Fitting a minibinder to an Ltp family lipoprotein

How does a small protein grip a surface where oily methionines and tyrosines lie beside polar glutamines, serines and histidines? Covering the oily groups releases water, while burying the polar ones costs hydrogen bonds that need replacing. This site, on an Ltp family lipoprotein from Lysinibacillus, sets that problem for an 85-residue binder. Nothing here has been assayed; a model predicts every structure and every effect on binding.

Target sequence: MENAPREHKLALQKAEQYAEMMSMSKAGIYDQLISEHGEKFPTDAAQFAIDNIVFDWKANALAKAEQYAEMMSMSNQAIYEQLISQHGEKFTAEEAQYAIDNLK

Starting binder: MVSEREEMYYELLLVNFRKGFKLFEGRPVRISALIEDGDDIEEYEIEAANEEEFRRKARELARELAGLNLSDGALLHITAYPAVR

Here is the predicted structure of the unmutated complex.
């Protein structure tokens, strides 16, 4: 399908921008790509994007954790819960633990 | 003199707006601020076409958020969306 490869490439390009510019998790990016309020990609294009993106997700979790630590004065446990929350950041437990372990 | 918490919320909102505004190539940005306090979920949003408009709205929202009676474990999730306009 000729249009599917184009939309798939566009979804991947957007995913890379979100990962780099918004320090988002892979799961959070999927939600942003398909969201009625977001990019509105078809789910097959969004799935292609997250299946093919190569990014340092642990670094993004750390970047978010640093923002919370500096700006919100949160405890390590509160930051961990913030990072893994299914209402928001959606980092994996492994990514969130890495972030907590590497905070200053 | 504004509270330390109000200023923190304001700066967090502004940072996310600036990133969204750049990412969406200057299109209007809708910022969703979701407060998760246990099982209690409250969502606030502001939309702005430029930073001047956003700063005014963000200050008002930051003051409102700073006035909330939240538990110590409350979470704040900020998401940027492209606005349809």
């Amino acid at each position: 399908m000729e249009n599917a490869p184009r939309e798939h490439k566009l979804a991947l390009q957007k995913a890379e921008q979100y990962a780099e510019m918004m320090s988002m998790s892979k799961a959070g990016i999927y939600d942003q790509l398909i969201s009625e309020h977001g990019e509105k990609f078809p789910t097959d294009a969004a799935q292609f994007a997250i299946d093919n993106i190569v990014f340092d997700w642990k670094a993004n979790a750390l970047a978010k954790a640093e923002q919370y630590a500096e700006m919100m004065s949160m405890s390590n446990q509160a930051i961990y819960e913030q990072l893994i929350s299914q209402h928001g950041e959606k980092f994996t437990a492994e990514e969130a633990q890495y972030a907590i372990d590497n905070l200053k | 003199m504004v509270s330390e918490r109000e200023e923190m919320y304001y700066e967090l909102l502004l940072v996310n707006f600036r990133k969204g505004f750049k990412l969406f190539e200057g299109r209007p940005v809708r910022i969703s601020a979701l407060i998760e306090d246990g099982d209690d979920i409250e969502e606030y949003e502001i939309e702005a076409a430029n930073e001047e408009e956003f700063r005014r709205k963000a200050r008002e929202l930051a003051r409102e958020l700073a006035g909330l009676n939240l538990s110590d474990g409350a979470l704040l999730h900020i998401t940027a969306y492209p606005a349809v306009r």

The binder meets the target with its first helix and three strands. Each mutant carries replacements in the template, meaning the best binder so far.

Helix residues Val15 and Lys19 rest on target Met71 and Met22, respectively. Is binding lower or higher after Val15Asn + Lys19Ile?

Prediction: Lower. No reliable bound structure emerges. Polar asparagine may suit methionine poorly, but either replacement could be responsible.

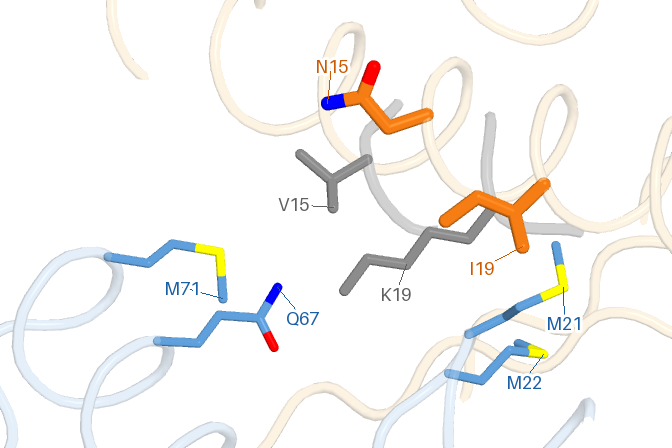
Val15Asn + Lys19Ile, old side chains gray and new ones orange, with target Met21, Met22, Gln67 and Met71 in blue. Only one of the repeated predictions is pictured each time, with dashes for its possible hydrogen bonds; only those that persist from model to model count as bonds in the text.

Helix residue Glu11 grazes target Met71, and Leu34 in strand 1 grazes target His87. How would Glu11Asn + Leu34Tyr change the interaction?

Prediction: It likely wouldn't, and the template stays. Tyr34 hydrogen-bonds to His87, but binder Glu36 and Ile41 lose their contacts, so gains and losses may cancel.

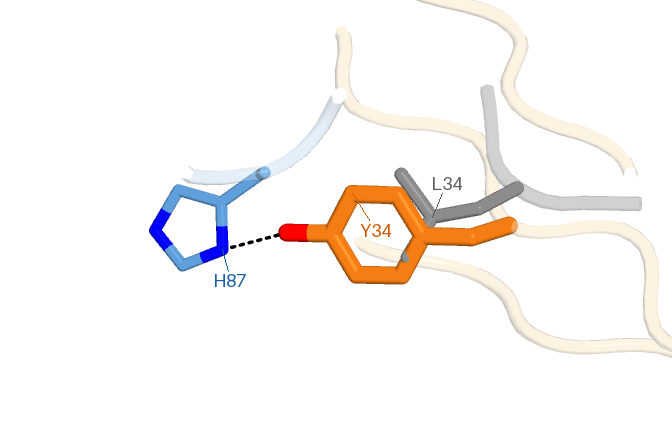
Leu34Tyr beside target His87.

Helix residue Phe24 touches target Tyr18, and Leu75 in strand 3 touches target Gln82. Say we build Phe24Leu + Leu75Asp: gain, loss or no real change in binding?

Prediction: A large loss, with no dependable placement of the binder. Asp75 may be repelled by nearby target Glu81.

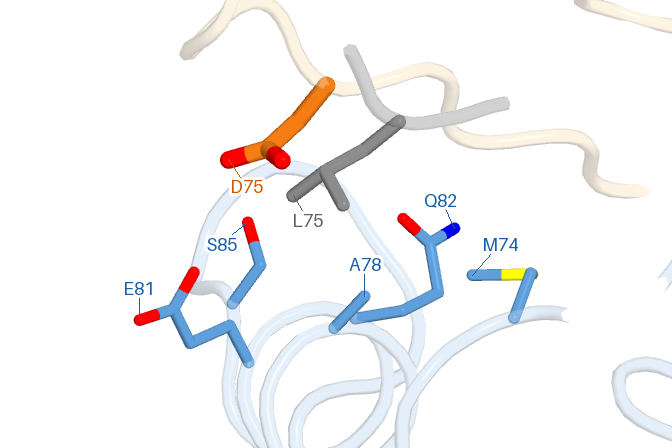
Leu75Asp near target Glu81, Gln82 and Ser85.

Helix residue Leu12 covers target Gln67, Met71 and Met72. In strand 3, His77 hydrogen-bonds to target Gln82 and Ser85, and Tyr81 meets target Gln32, His37 and Gly38. Is Leu12Arg + His77Arg + Tyr81Phe worth pursuing?

Prediction: No, it should bind worse. Its contacts are uncertain, though a charge among the methionines is a plausible cost.

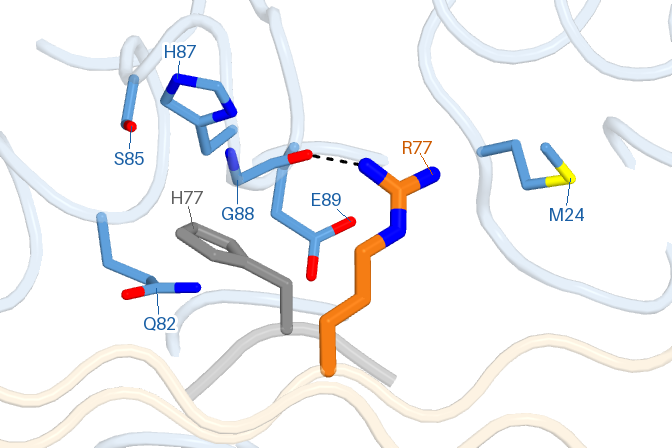
His77Arg among target Gln82, Ser85, His87 and Glu89.

On the helix, Tyr9 skims target Met72, while Leu23 nestles among target Gln17, Tyr18, Met21 and Met22. Would Tyr9Met + Leu23Gln beat the template?

Prediction: Probably not; it would fall far short. The complex is unresolved, but an amide at position 23 probably fits this largely oily patch badly.

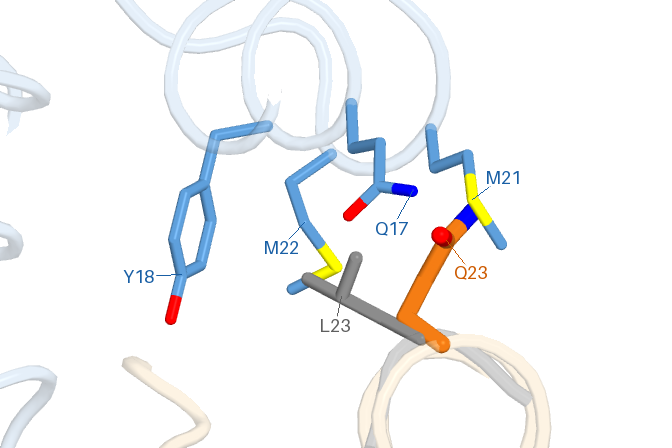
Leu23Gln overlaid on the template's pose, with target Gln17, Tyr18, Met21 and Met22.

Leu23 fills that patch, Glu36 in strand 1 hydrogen-bonds to target Ser85, and the backbone of Ala80 in strand 3 bonds to target Gln32. Which way does Leu23Tyr + Glu36Trp + Ala80Glu shift affinity?

Prediction: Downward. With no trustworthy structure, crowding by the two new rings is only a guess.

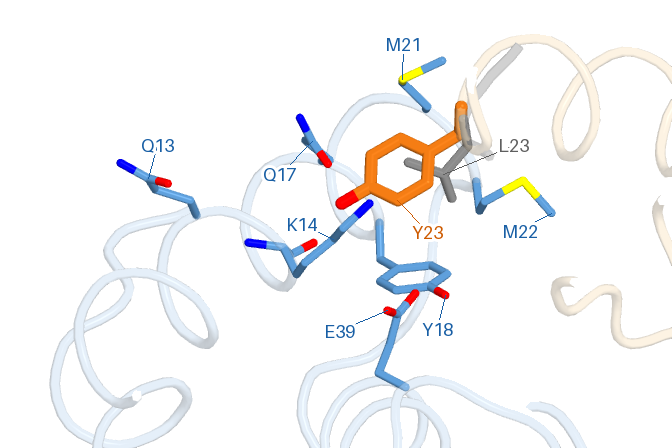
Leu23Tyr overlaid on the template's pose, near target Tyr18, Met21, Met22 and Glu39.

Val15 touches target Met71, while Arg30 in strand 1 and Tyr81 both touch target His37. Is binding lower or higher after Val15Ala + Arg30Tyr + Tyr81Arg?

Prediction: Much lower. The binder finds no clear position. Alanine may cover Met71 too thinly, though the three effects cannot be separated.

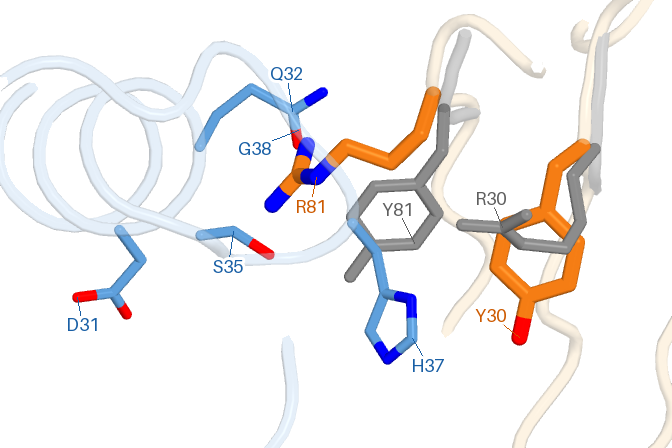
Arg30Tyr + Tyr81Arg overlaid on the template's pose, near target Gln32, His37 and Gly38.

Leu23 lies against target Tyr18 and its neighbours, and Ile41 in strand 2 against target His87. How would Leu23Gly + Ile41Glu change the interaction?

Prediction: It would weaken it greatly. No contacts can be trusted, but glycine removes a packing side chain and tends to loosen helices.

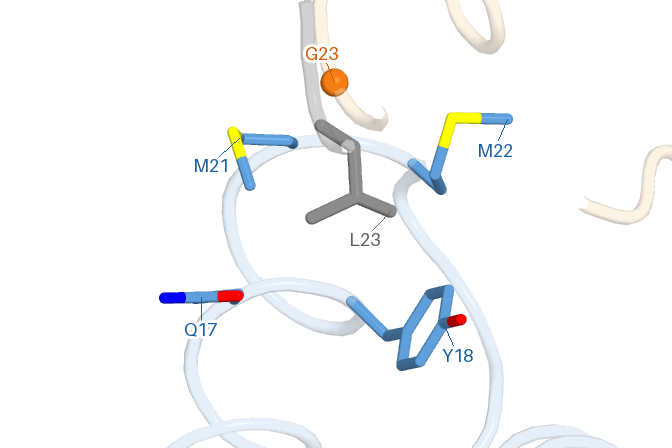
Leu23Gly with target Gln17, Tyr18, Met21 and Met22.

Leu23 occupies the oily patch, and Leu75 leans on target Gln82. Say we build Leu23Tyr + Leu75Phe: gain, loss or no real change?

Prediction: A large loss, without a credible bound arrangement. Every mutant that alters Leu23 has fallen behind, suggesting that leucine's size and oiliness both matter, although none alters it alone.

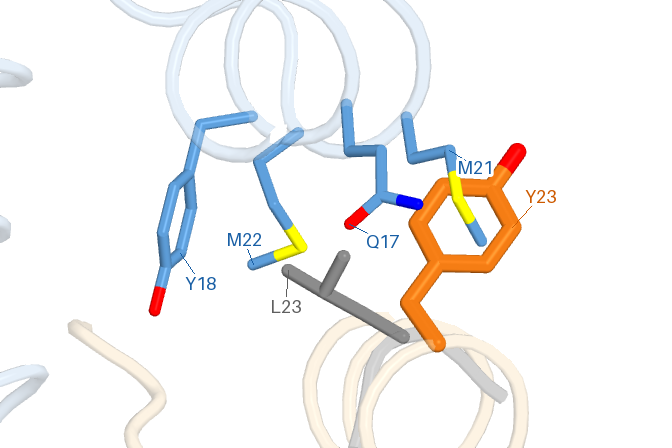
Leu23Tyr overlaid on the template's pose, with target Gln17, Tyr18, Met21 and Met22.

In strand 3, the Leu76 backbone hydrogen-bonds to target Gln82, and Tyr81 covers target Gln32, His37 and Gly38. Is Leu76Phe + Tyr81Ala worth pursuing?

Prediction: Not for binding, which is essentially unchanged, so the template stays. Phe76 keeps the bond and reaches target Met72. That may offset Ala81's faint contact and the loss of binder His77's hydrogen bonds.

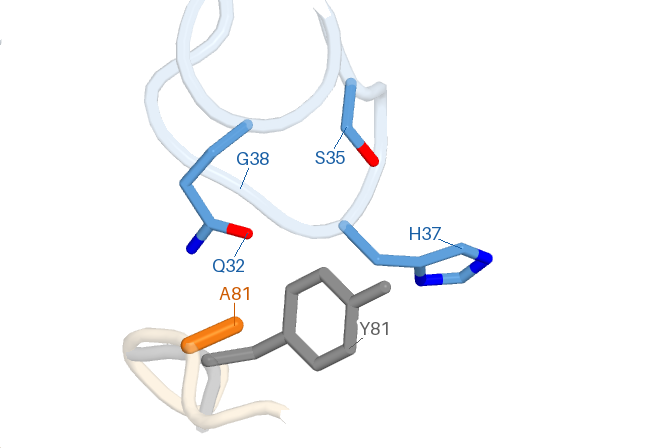
Tyr81Ala with target Gln32, Ser35, His37 and Gly38.

Leu12 contacts target Gln67, Met71 and Met72, and Pro82 in strand 3 contacts target Gly38. Would Leu12Phe + Pro82Arg beat the template?

Prediction: Most likely, yes, and by far; it becomes the template. Phe12 settles against target Tyr68 and Met72. Arg82 lies on target His37 and hydrogen-bonds to the backbone of target Glu36, despite the like charge of target Lys40 nearby. Aromatic packing, the new bond or both may explain the gain.

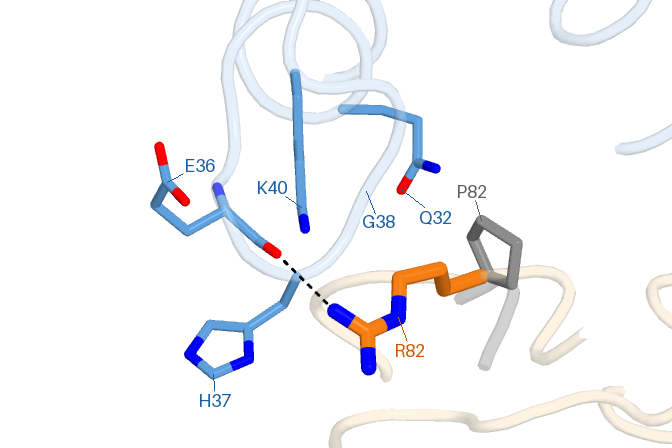
Pro82Arg with target Glu36, His37, Gly38 and Lys40.

Binder Glu36 bonds to target Ser85 and touches target His87, while Leu76 holds target Gln82 through its backbone. Which way does Glu36Asn + Leu76Tyr shift affinity?

Prediction: Sharply downward. Tyr76 keeps its bond and adds contacts with target Tyr68 and Met72, but Asn36 loses Ser85, perhaps because it is too short. Binder His77 also loses its bond to Gln82.

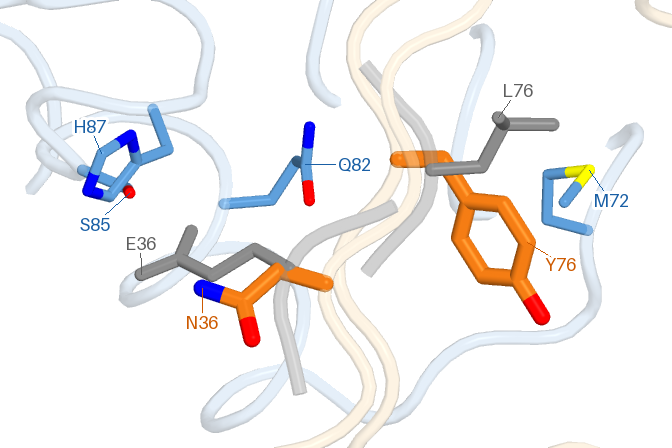
Glu36Asn + Leu76Tyr with target Met72, Gln82, Ser85 and His87.

Ser32 in strand 1 hardly reaches target His37, and Leu75 rests on target Gln82. Is binding lower or higher after Ser32Phe + Leu75Lys?

Prediction: Higher, and both replacements join the template. Phe32 presses on His37, while Lys75 spans target Glu81 and Gln82. A ring against histidine and a positive charge near glutamate could each help.

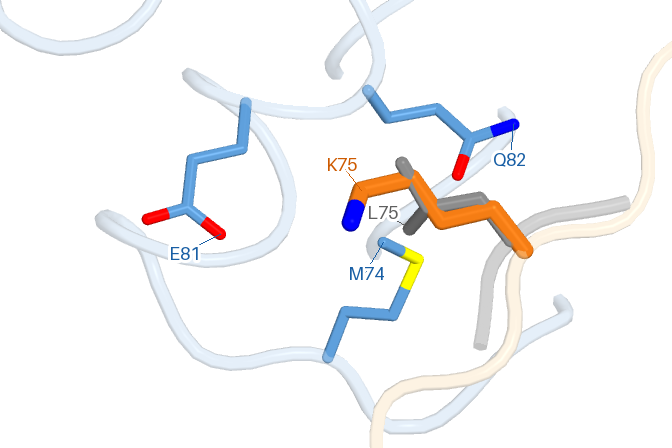
Leu75Lys with target Met74, Glu81 and Gln82.

On the helix, Met8 touches target Met72 and Gly20 skims target Met22; Ala80 now touches target His37. How would Met8Lys + Gly20Ala + Ala80Tyr change the interaction?

Prediction: It would strengthen it, and all three carry forward. Lys8 keeps Met72 and hydrogen-bonds to target Ser73, while Tyr80 spreads over target Asp31, Ser35 and His37. These additions may supply the gain; Ala20 makes little contact but could steady the helix.

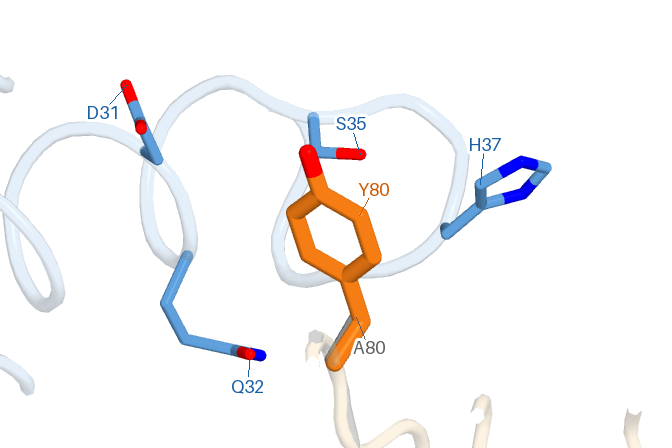
Ala80Tyr with target Asp31, Gln32, Ser35 and His37.

Phe12 covers target Tyr68 and Met72, Lys19 meets target Met22, and Phe24 now only brushes target Tyr18 and Glu39. Say we build Phe12Ile + Lys19Ile + Phe24Asp: gain, loss or no real change?

Prediction: A large loss, leaving the binder's position uncertain. Losing the ring at 12 or placing an acid near Glu39 could contribute.

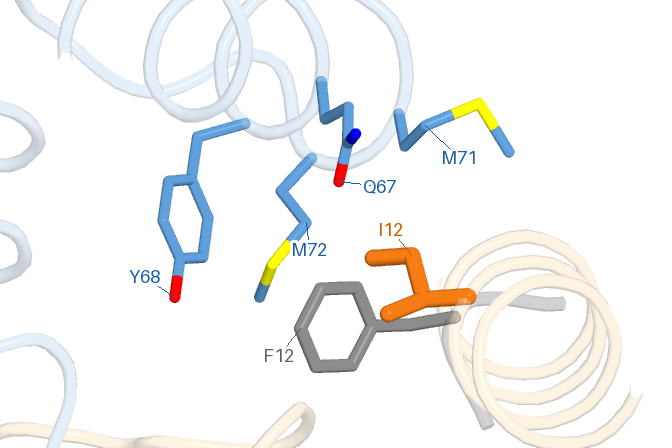
Phe12Ile with target Gln67, Tyr68, Met71 and Met72.

Leu76 bonds to target Gln82, and Tyr80 covers target Asp31, Ser35 and His37. Is Leu76Ile + Tyr80Phe worth pursuing?

Prediction: No, it should bind worse. Both positions keep their partners, so local contacts do not explain the drop. Elsewhere, binder Lys8, Phe12 and His77 lose contacts, hinting at a shifted fit.

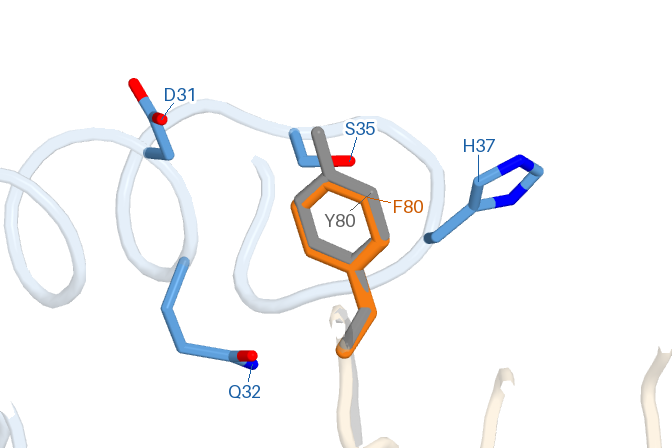
Tyr80Phe with target Asp31, Gln32, Ser35 and His37.

Lys8 bonds to target Ser73, Leu34 now touches target His87, and binder Glu36 bonds to target Ser85. Would Lys8Phe + Leu34Tyr + Glu36Tyr beat the template?

Prediction: Probably not; it would trail badly. Phe8 still meets target Met72 and Tyr36 meets His87, but both serine bonds vanish and Tyr34 leaves His87. The rings seem poor substitutes for those polar contacts.

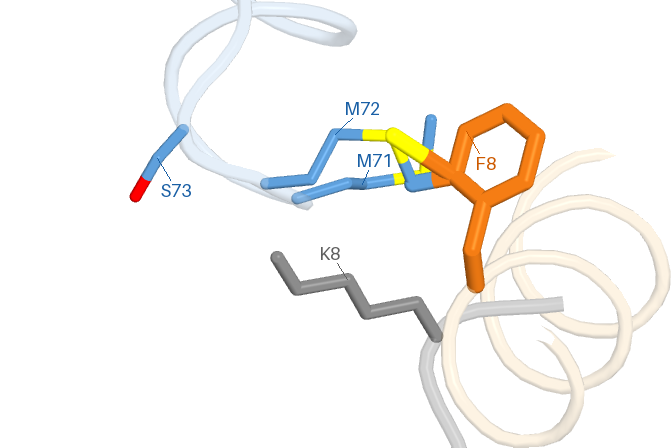
Lys8Phe with target Met71, Met72 and Ser73.

Binder Glu36 engages target Ser85 and His87, and Lys75 lies along target Glu81 and Gln82. Which way does Glu36Leu + Lys75Met shift affinity?

Prediction: Downward. Leu36 scarcely reaches Ser85, Met75 retains only Gln82, and binder Leu76 loses its backbone bond. This polar region probably prefers the charged side chains.

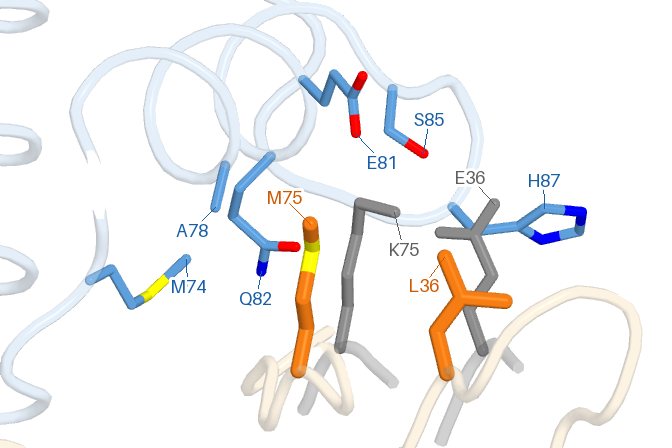
Glu36Leu + Lys75Met with target Glu81, Gln82, Ser85 and His87.

The best design overall, predicted to bind far better than the start, carries Met8Lys + Leu12Phe + Gly20Ala + Ser32Phe + Leu75Lys + Ala80Tyr + Pro82Arg.

Final binder: MVSEREEKYYEFLLVNFRKAFKLFEGRPVRIFALIEDGDDIEEYEIEAANEEEFRRKARELARELAGLNLSDGAKLHITYYRAVR

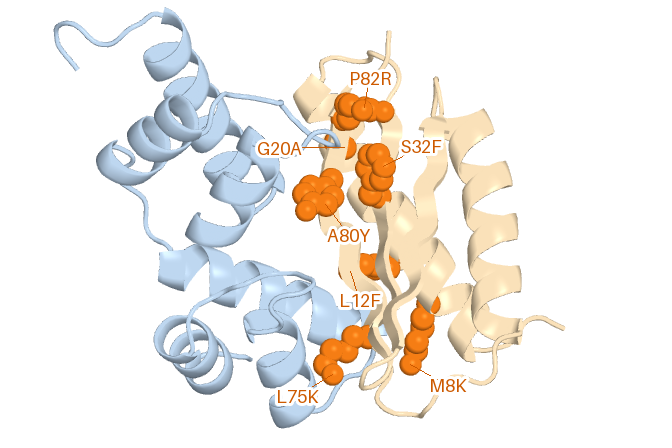
The final complex, target pale blue and binder pale orange, with side chains that differ from the start as orange spheres.

Because replacements always come in groups, the preferences of single positions are inferences. Along the binder helix, the predictions favor oily cover for the target's methionines and tyrosines: an aromatic ring at 12, valine at 15 and leucine at 23. Lysines at 8, 19 and 22 also lean on methionines, with Lys8 adding a bond to target Ser73.

On the binder strands, they favor large side chains around target His37, namely Phe32, Tyr80 and Arg82. The target stretch from Glu81 to His87 takes polar partners: Lys75, Glu36, His77 and the backbone of Leu76. Every mutant replacing binder Glu36 falls behind, although its bond to Ser85 disappears without net cost in the Glu11Asn + Leu34Tyr mutant. The predictions argue against replacing Leu23 or Glu36, making Val15 smaller or polar, putting an acid at 75, and trading the serine hydrogen bonds for hydrophobic bulk.